Researcher: The target is a helix-turn-helix domain-containing protein from the Burkholderia cepacia complex, possibly just one domain of it: MAKPKKGRRASSSRDPGGFVAIPWTVLDSDAYQSLSHPARSLLLEIARQYHGDDNGRMIATLAHLKPRGWTSNDTIQRAKQELIDAGLIFETVKGCRPHKASWYATTWWALDKLDGYDAGASAGFVRGAYLHARVEKSRPLLRQTVQGSAELHRDAV

The starting design is an 89-residue minibinder: RVEVEEVEEDEETPSFVVSIRVDTSVGAREFRKRAERELRKVAEERMGKDGLLSVNFFLNRGRTVWLLVKIRSKSFIPLIVRALERAAR

Folding the sequences together gives this model.
């Protein structure tokens, strides 16, 4: 796959610093839309850690998140489980308190090759896992494709 | 009760990614516990060292659980289905 072209040169029309790149296909997915607000916030905190070559080493510990306004480990763990169950993050290292954090990858980037993963993590990673999540619909959907056949995946569309 | 919805080949790691829907009478949390045990057992007994690569459980709502299972061979699909059927009872 060809690399994306470098973006436009930074200009004074933007605030300094980097960006969190989250594809529209993530934001529009049933997986993302099923998330609680804390889980959406946690996803942003995890995605913020990506530097281009380290997908697989993100963390979500209370120690890391407390200075960023999180106060409850229970809230963090529930939000984290939502993200795992949505297929949006993948655990690459199972941590152990108090000295070892779990590591995560987001699933909309390829998994980077990093030292320290649990055995089998690289082989088990599924890029795009969140696309397979199915959420029970809260409103009638099928006939909303309505317009003809613009539907979905490949559609069969 | 156990339906395979989709099978995709993963070209990066020779393997197959299988989407599965399970309707279970025991509830999603109990099913998940049982399924983890049954899948580990069948993988160890019948699928070889690296036959089951990962299992992802989606959204535990009520009595329907979605799974994404990554396996080395499509011939393992019936083993996976039977293990999940045992877990769902």
């Amino acid at each position: 796959m060809a690399k994306p072209k470098k973006g436009r040169r930074a200009s004074s029309s933007r605030d300094p610093g980097g960006f969190v790149a989250i594809p529209w296909t993530v934001l529009d997915s049933d997986a993302y839309q099923s998330l609680s607000h804390p889980a959406r916030s946690l996803l942003l905190e995890i995605a913020r850690q990506y530097h281009g070559d380290d997908n697989g080493r993100m963390i979500a510990t209370l120690a890391h998140l407390k200075p960023r306004g999180w106060t409850s480990n229970d809230t963090i763990q529930r939000a984290k489980q939502e993200l795992i169950d949505a297929g949006l993050i993948f655990e690459t290292v199972k941590g152990c308190r108090p000295h070892k954090a779990s590591w995560y990858a987001t699933t909309w980037w390829a998994l980077d090759k990093l030292d320290g993963y649990d055995a089998g993590a690289s082989a088990g990673f599924v890029r795009g896992a969140y696309l397979h999540a199915r959420v029970e619909k809260s409103r009638p959907l099928l006939r909303q494709t309505v317009q003809g056949s613009a539907e979905l995946h490949r559609d069969a569309v | 009760r156990v339906e395979v919805e989709e099978v995709e080949e993963d070209e990066e790691t020779p393997s197959f990614v299988v989407s599965i829907r399970v309707d279970t009478s025991v509830g999603a949390r109990e099913f998940r516990k049982r399924a983890e045990r049954e899948l580990r057992k069948v993988a160890e007994e019948r699928m070889g060292k690296d036959g089951l690569l990962s299992v992802n459980f989606f959204l535990n709502r009520g009595r329907t659980v979605w799974l994404l299972v990554k396996i080395r061979s499509k011939s393992f699909i019936p083993l996976i289905v039977r293990a999940l059927e045992r877990a769902a009872r």

Where do they meet?

Modeller: Mainly along two stretches of the target, I84 to G87 and A123 to E136. Binder L53, S54 and K70 meet target A123 to F125, the last two through hydrogen bonds to its backbone. Binder V17, S19, F58 and L68 cover a patch including target A86, V126, A129, H132 and A133. Binder W66 lies against target R134, and binder R32 pairs with target D85. All structures and outcomes here are computed, with no assay behind them.

Researcher: What happens with L59K, in a binder loop, and W66R, on strand 4?

Modeller: The variant is a better predicted binder and becomes the running best. L59 only grazed target D85 and V135, whereas K59 makes a backbone-to-backbone hydrogen bond with D85. R66 gives up the tryptophan's packing for light contact with target R134 and E136. The pose also shifts, so neither mutation can take the credit alone.

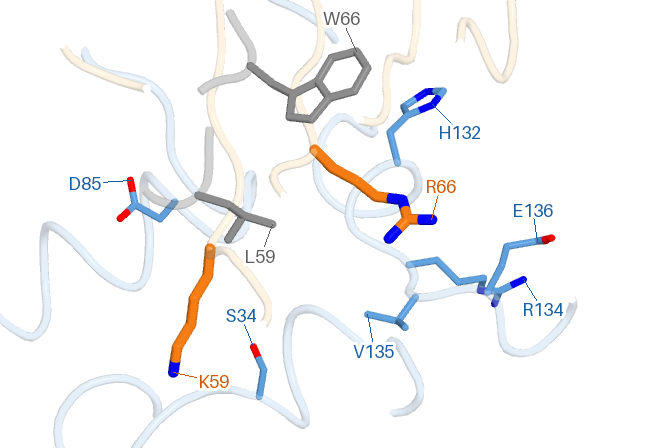
L59K and W66R near target D85, R134, V135 and E136, with old side chains gray, new ones orange and target residues blue. The close-ups each come from a single predicted structure, whose polar contacts are dashed; only those that persist from model to model count as bonds in the text.

Researcher: On top of that, R61H in the loop and T64V on strand 4?

Modeller: This is a better predicted binder too, and both are kept. H61 settles against target V135, which the arginine only brushed. V64 rests on target E136, where threonine had no stable contact. Binder E6 and R21 also gain salt bridges to target R134 and E136 respectively, so packing and charge pairing may both contribute.

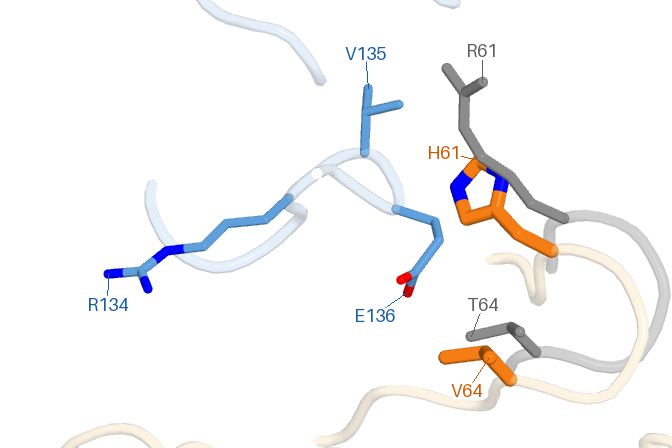
R61H and T64V beside target R134, V135 and E136.

Researcher: How about L53I on strand 3 with L68Y on strand 4?

Modeller: That gives a far poorer predicted binder, so both leucines stay. I53 still contacts target A123, but neighbouring binder S54 loses its hydrogen bond and packing with target G124. Y68 lies on target V126 and A129, where leucine covered A129 and H132. Either branching close to the backbone at 53 or the larger, polar-tipped ring at 68 could disturb the fit.

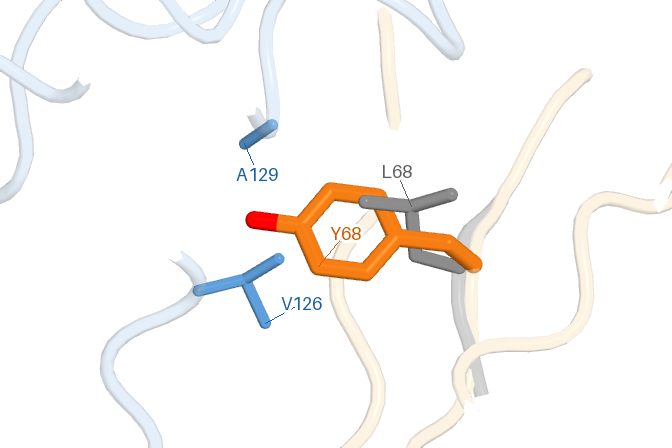
L68Y with target V126 and A129, the old binder laid onto the new pose.

Researcher: And F57L alone, on strand 3?

Modeller: Predicted binding is about the same, and the running best stands. Either side chain only skims target D85, suggesting the ring contributes little. Elsewhere, binder R32 gains a salt bridge to D85 and L68 reaches target V126, while R66 loses its packing on target R134.

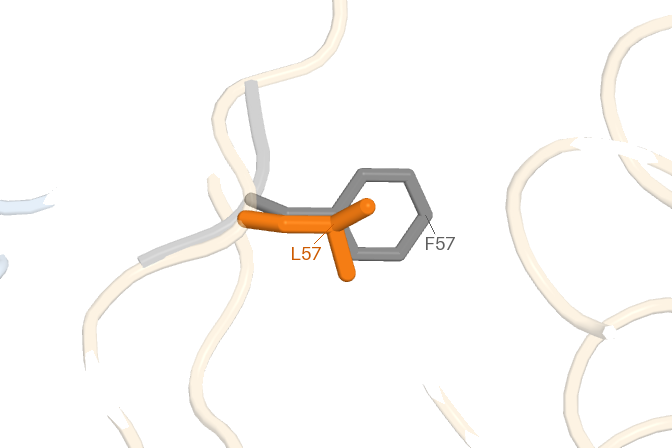
F57L, with no target residue near enough to be drawn.

Researcher: What about L53V with V64Y?

Modeller: The pair makes a poorer predicted binder and is dropped. V53 still meets target A123, and Y64 still meets target E136. Binder S19 and L68 gain some packing, but S54 again loses its hydrogen bond to target G124. Both beta-branched replacements at 53 coincide with that loss, hinting that leucine helps position its neighbour, though neither comes alone.

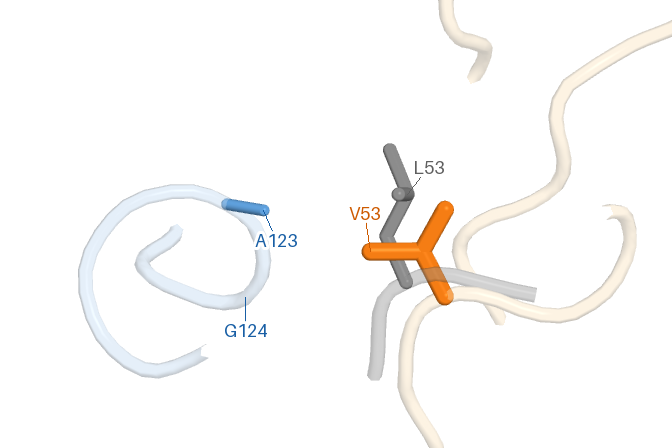
L53V next to target A123 and G124.

Researcher: Then V17I, on strand 2, with F57Y?

Modeller: The variant is an equally good predicted binder, more or less, and is not adopted. I17 covers target V126 as valine did, and Y57 only brushes target I84 and D85. The R32 and L68 contacts seen with F57L reappear. Both positions seem to tolerate conservative changes.

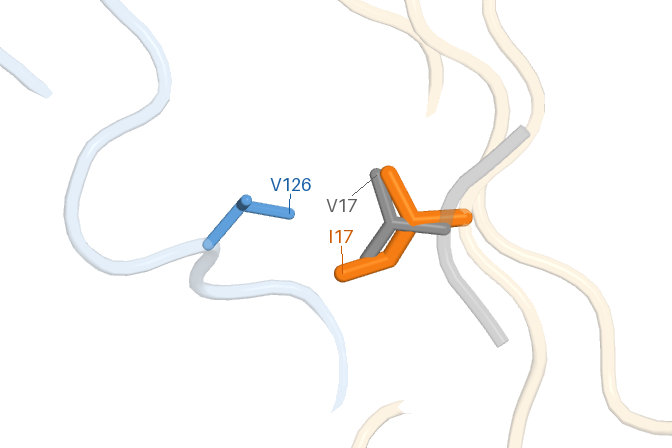
V17I beside target V126.

Researcher: What do S54N on strand 3 and N60P in the loop do?

Modeller: They yield a better predicted binder, the new running best. N54 keeps serine's packing and backbone hydrogen bond at target G124, and position 60 has no lasting contact before or after. Binder N56 gains a hydrogen bond to the backbone of target I84, and the R32 and L68 contacts return. Proline may stiffen the loop, or the amide may fit better; this variant cannot separate the two.

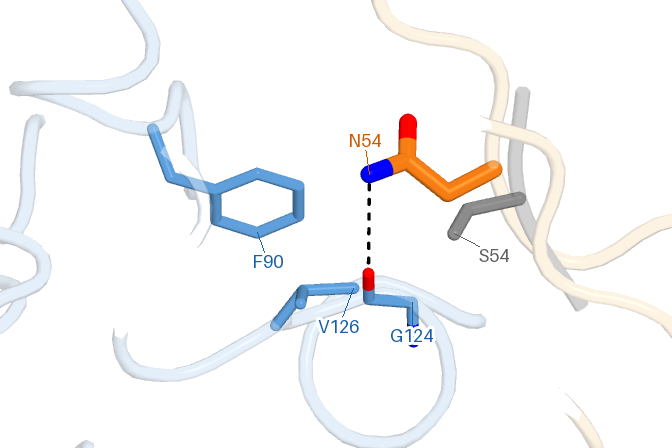
S54N among target F90, G124 and V126.

Researcher: Next, N56Q by itself, on strand 3?

Modeller: Again we have a better predicted binder, and Q56 is carried forward. It keeps the hydrogen bond to target I84, while binder F58 extends its packing to target G87 and A129. The extra methylene plausibly preserves the bond while letting that ring seat more fully. The gain comes despite binder E6 losing target R134 and K70 losing target V126.

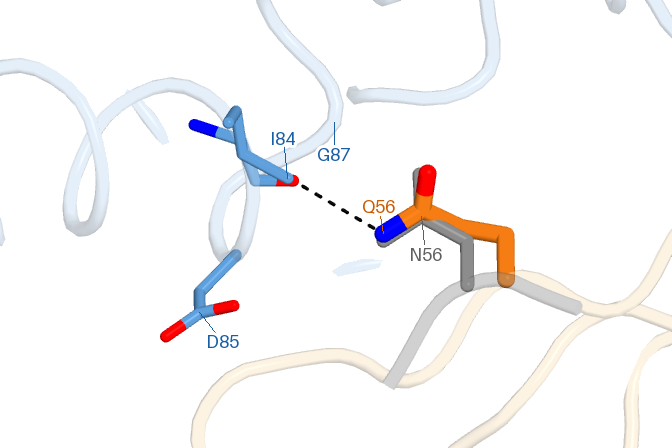
N56Q alongside target I84, D85 and G87.

Researcher: Suppose we combine Q56L and R66G?

Modeller: The result is a poorer predicted binder, so neither stays. L56 rests on target D85, but its hydrocarbon side chain cannot hydrogen-bond to I84. In the running best, R66 packs on target R134, despite their like charges, and forms a salt bridge with target E136; glycine does neither. Binder R21 also loses E136, and F58 loses G87 and A129.

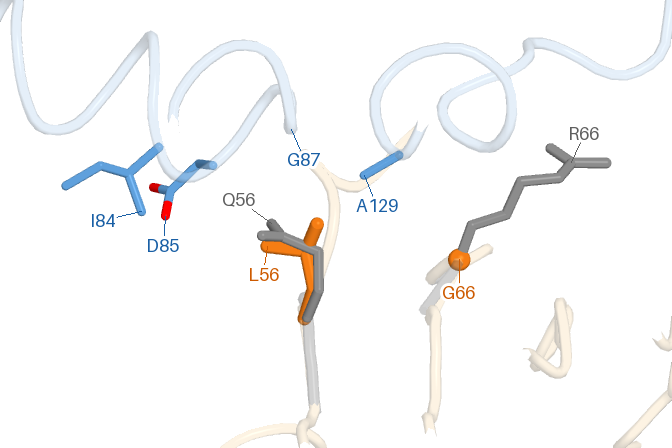
Q56L and R66G with target I84, D85, G87 and A129, the old binder laid onto the new pose.

Researcher: And just R21Q, on strand 2?

Modeller: It is a poorer predicted binder, and arginine stays. R21 forms a salt bridge with target E136, whereas the shorter, neutral glutamine finds no stable partner. With only one mutation, this is the clearest sign that the charge pair matters.

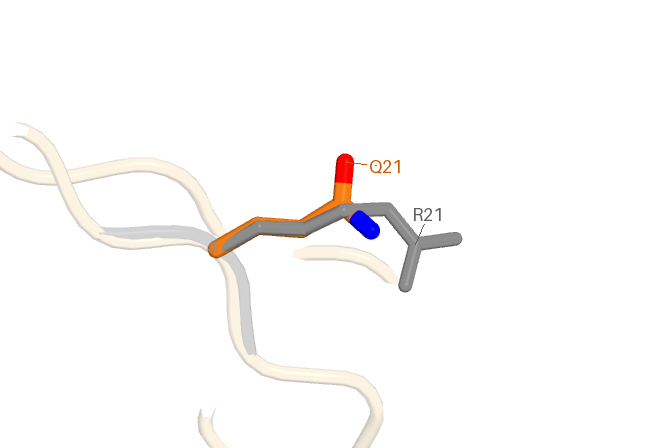
R21Q, the old binder laid onto the new pose, with no target residue close enough to draw.

Researcher: What of N54D with K70Q, on strand 4?

Modeller: A far poorer predicted binder results, and both are discarded. N54 donated a hydrogen bond to the backbone of target G124, and K70 to those of A123 and F125. The variant has no reliable placement on the target, so its contacts cannot be described. Aspartate's side chain cannot normally donate, and glutamine lacks lysine's reach and charge, so either could undermine this anchor.

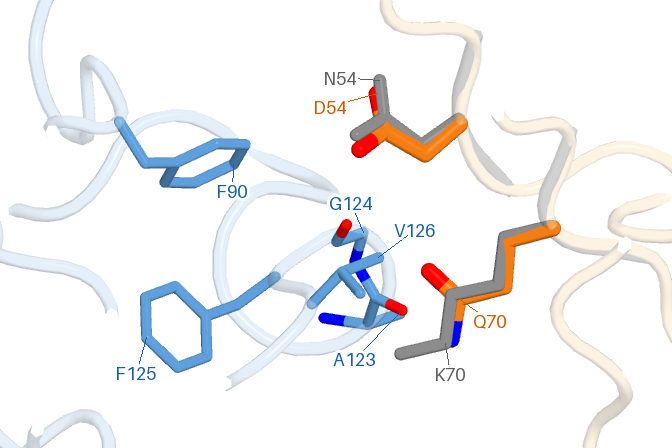
N54D and K70Q near target A123, G124 and F125, the variant laid onto the earlier design's pose.

Researcher: Does E8Q, on strand 1, change anything?

Modeller: It is neither a better nor a poorer predicted binder, so E8 remains. Both residues only graze target H132, and binder T13 losing contact with target A123 has no evident cost. The charge at 8 appears unimportant.

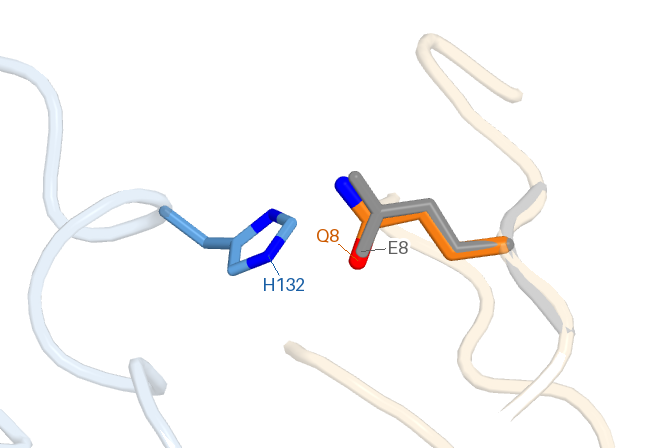
E8Q near target H132.

Researcher: How does N54S with Q56H fare?

Modeller: It comes out a poorer predicted binder and is set aside. S54 keeps the interactions with target G124. H56 hydrogen-bonds to the backbone of both target I84 and D85 and packs against them, and binder E6 regains target R134. However, binder K59 loses its backbone bond to D85, and F58 loses target G87. The ring may gain contacts at its neighbours' expense, though the return to serine could also matter.

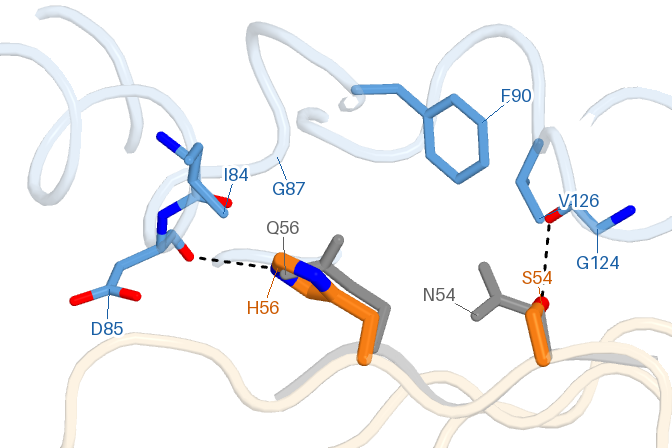
N54S and Q56H with target I84, D85, G87 and G124.

Researcher: And N54Q with R66L?

Modeller: This variant is a poorer predicted binder than the running best, which is unchanged. Q54 still touches target G124 but loses the hydrogen bond, perhaps through being too long. L66 packs along target A133, R134 and V135 but cannot pair with E136. Binder R21 loses its E136 bridge too, as in the variant containing R66G, so removing the like charge near R134 brings no net benefit here.

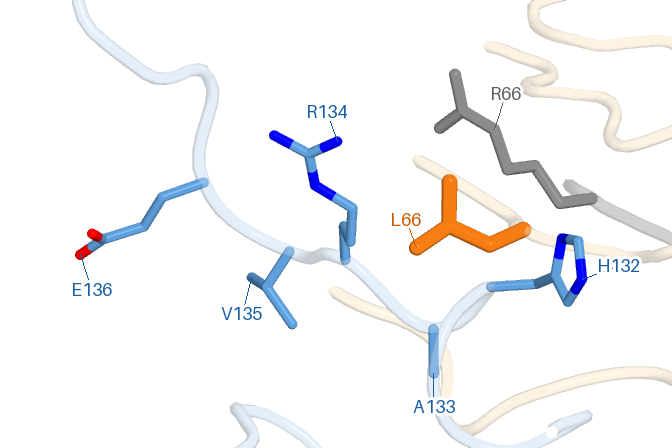
R66L along target A133, R134, V135 and E136.

Researcher: What about E8T with S19Q, on strand 2?

Modeller: Together they make a poorer predicted binder and are not kept. T8 loses the faint contact with target H132. Q19 packs on H132 as serine did and adds a hydrogen bond, while binder F58 loses target G87. The larger residue might displace the fit, but the contacts do not clearly explain the outcome.

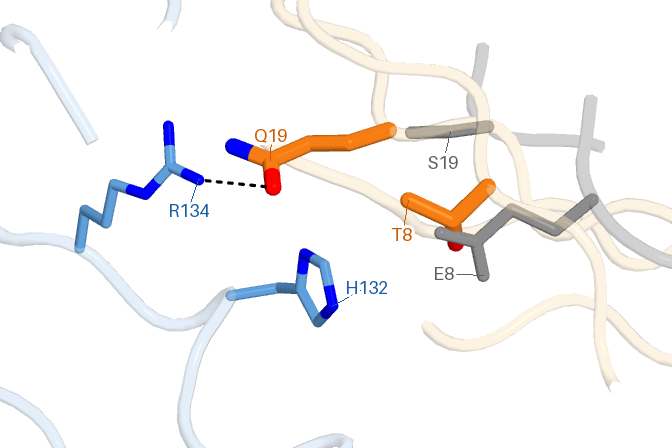
E8T and S19Q near target H132 and R134.

Researcher: And V64A with K70T?

Modeller: That variant is a far poorer predicted binder, and it is dropped. A64 loses what had become only a slight contact with target E136. T70 merely brushes target A123 and V126, without lysine's backbone hydrogen bonds, and binder L53 comes off A123. Both variants replacing K70 fall sharply, which points to the lysine, although each carries a second mutation.

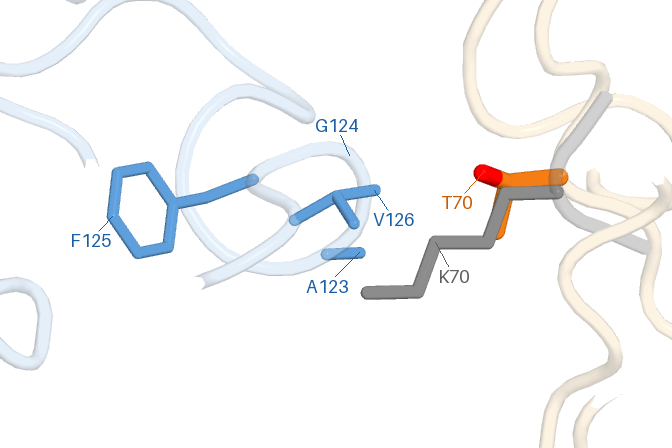
K70T beside target A123, G124, F125 and V126.

Researcher: Which design is best overall?

Modeller: The one reached with N56Q, which also carries S54N, L59K, N60P, R61H, T64V and W66R. It is a far better predicted binder than the start, with a confidently modelled interface.

Its sequence is: RVEVEEVEEDEETPSFVVSIRVDTSVGAREFRKRAERELRKVAEERMGKDGLLNVQFFKPHGRVVRLLVKIRSKSFIPLIVRALERAAR

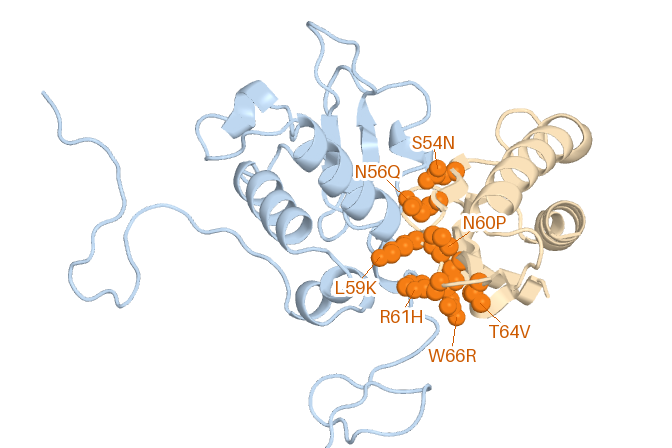
The final complex, with the target pale blue, the binder pale orange and side chains that differ from the start as orange spheres.

Researcher: So what does this target want from a binder?

Modeller: The predictions favor hydrogen-bond donors that reach its exposed backbone: a long lysine at binder position 70 for target A123 and F125, a short asparagine at 54 for G124, and glutamine at 56 for I84. The binder's backbone at 59 adds a bond to D85. They favor hydrophobic packing from binder L53 on target A123, valine or isoleucine at 17 on V126, and F58 and L68 around A129 and H132. Binder S19 stays small beside target H132, H61 covers V135, and arginines at 21 and 66 pair with E136.

They argue against neutralizing R21 and, less certainly because the mutations come in pairs, against shortening K70, beta-branching at 53, aspartate or glutamine at 54, tyrosine at 68, and losing the amide at 56 or the arginine at 66. Position 57 and the charge at 8 appear more forgiving. Added contacts do not ensure a better predicted binder, especially when existing backbone bonds or salt bridges are lost.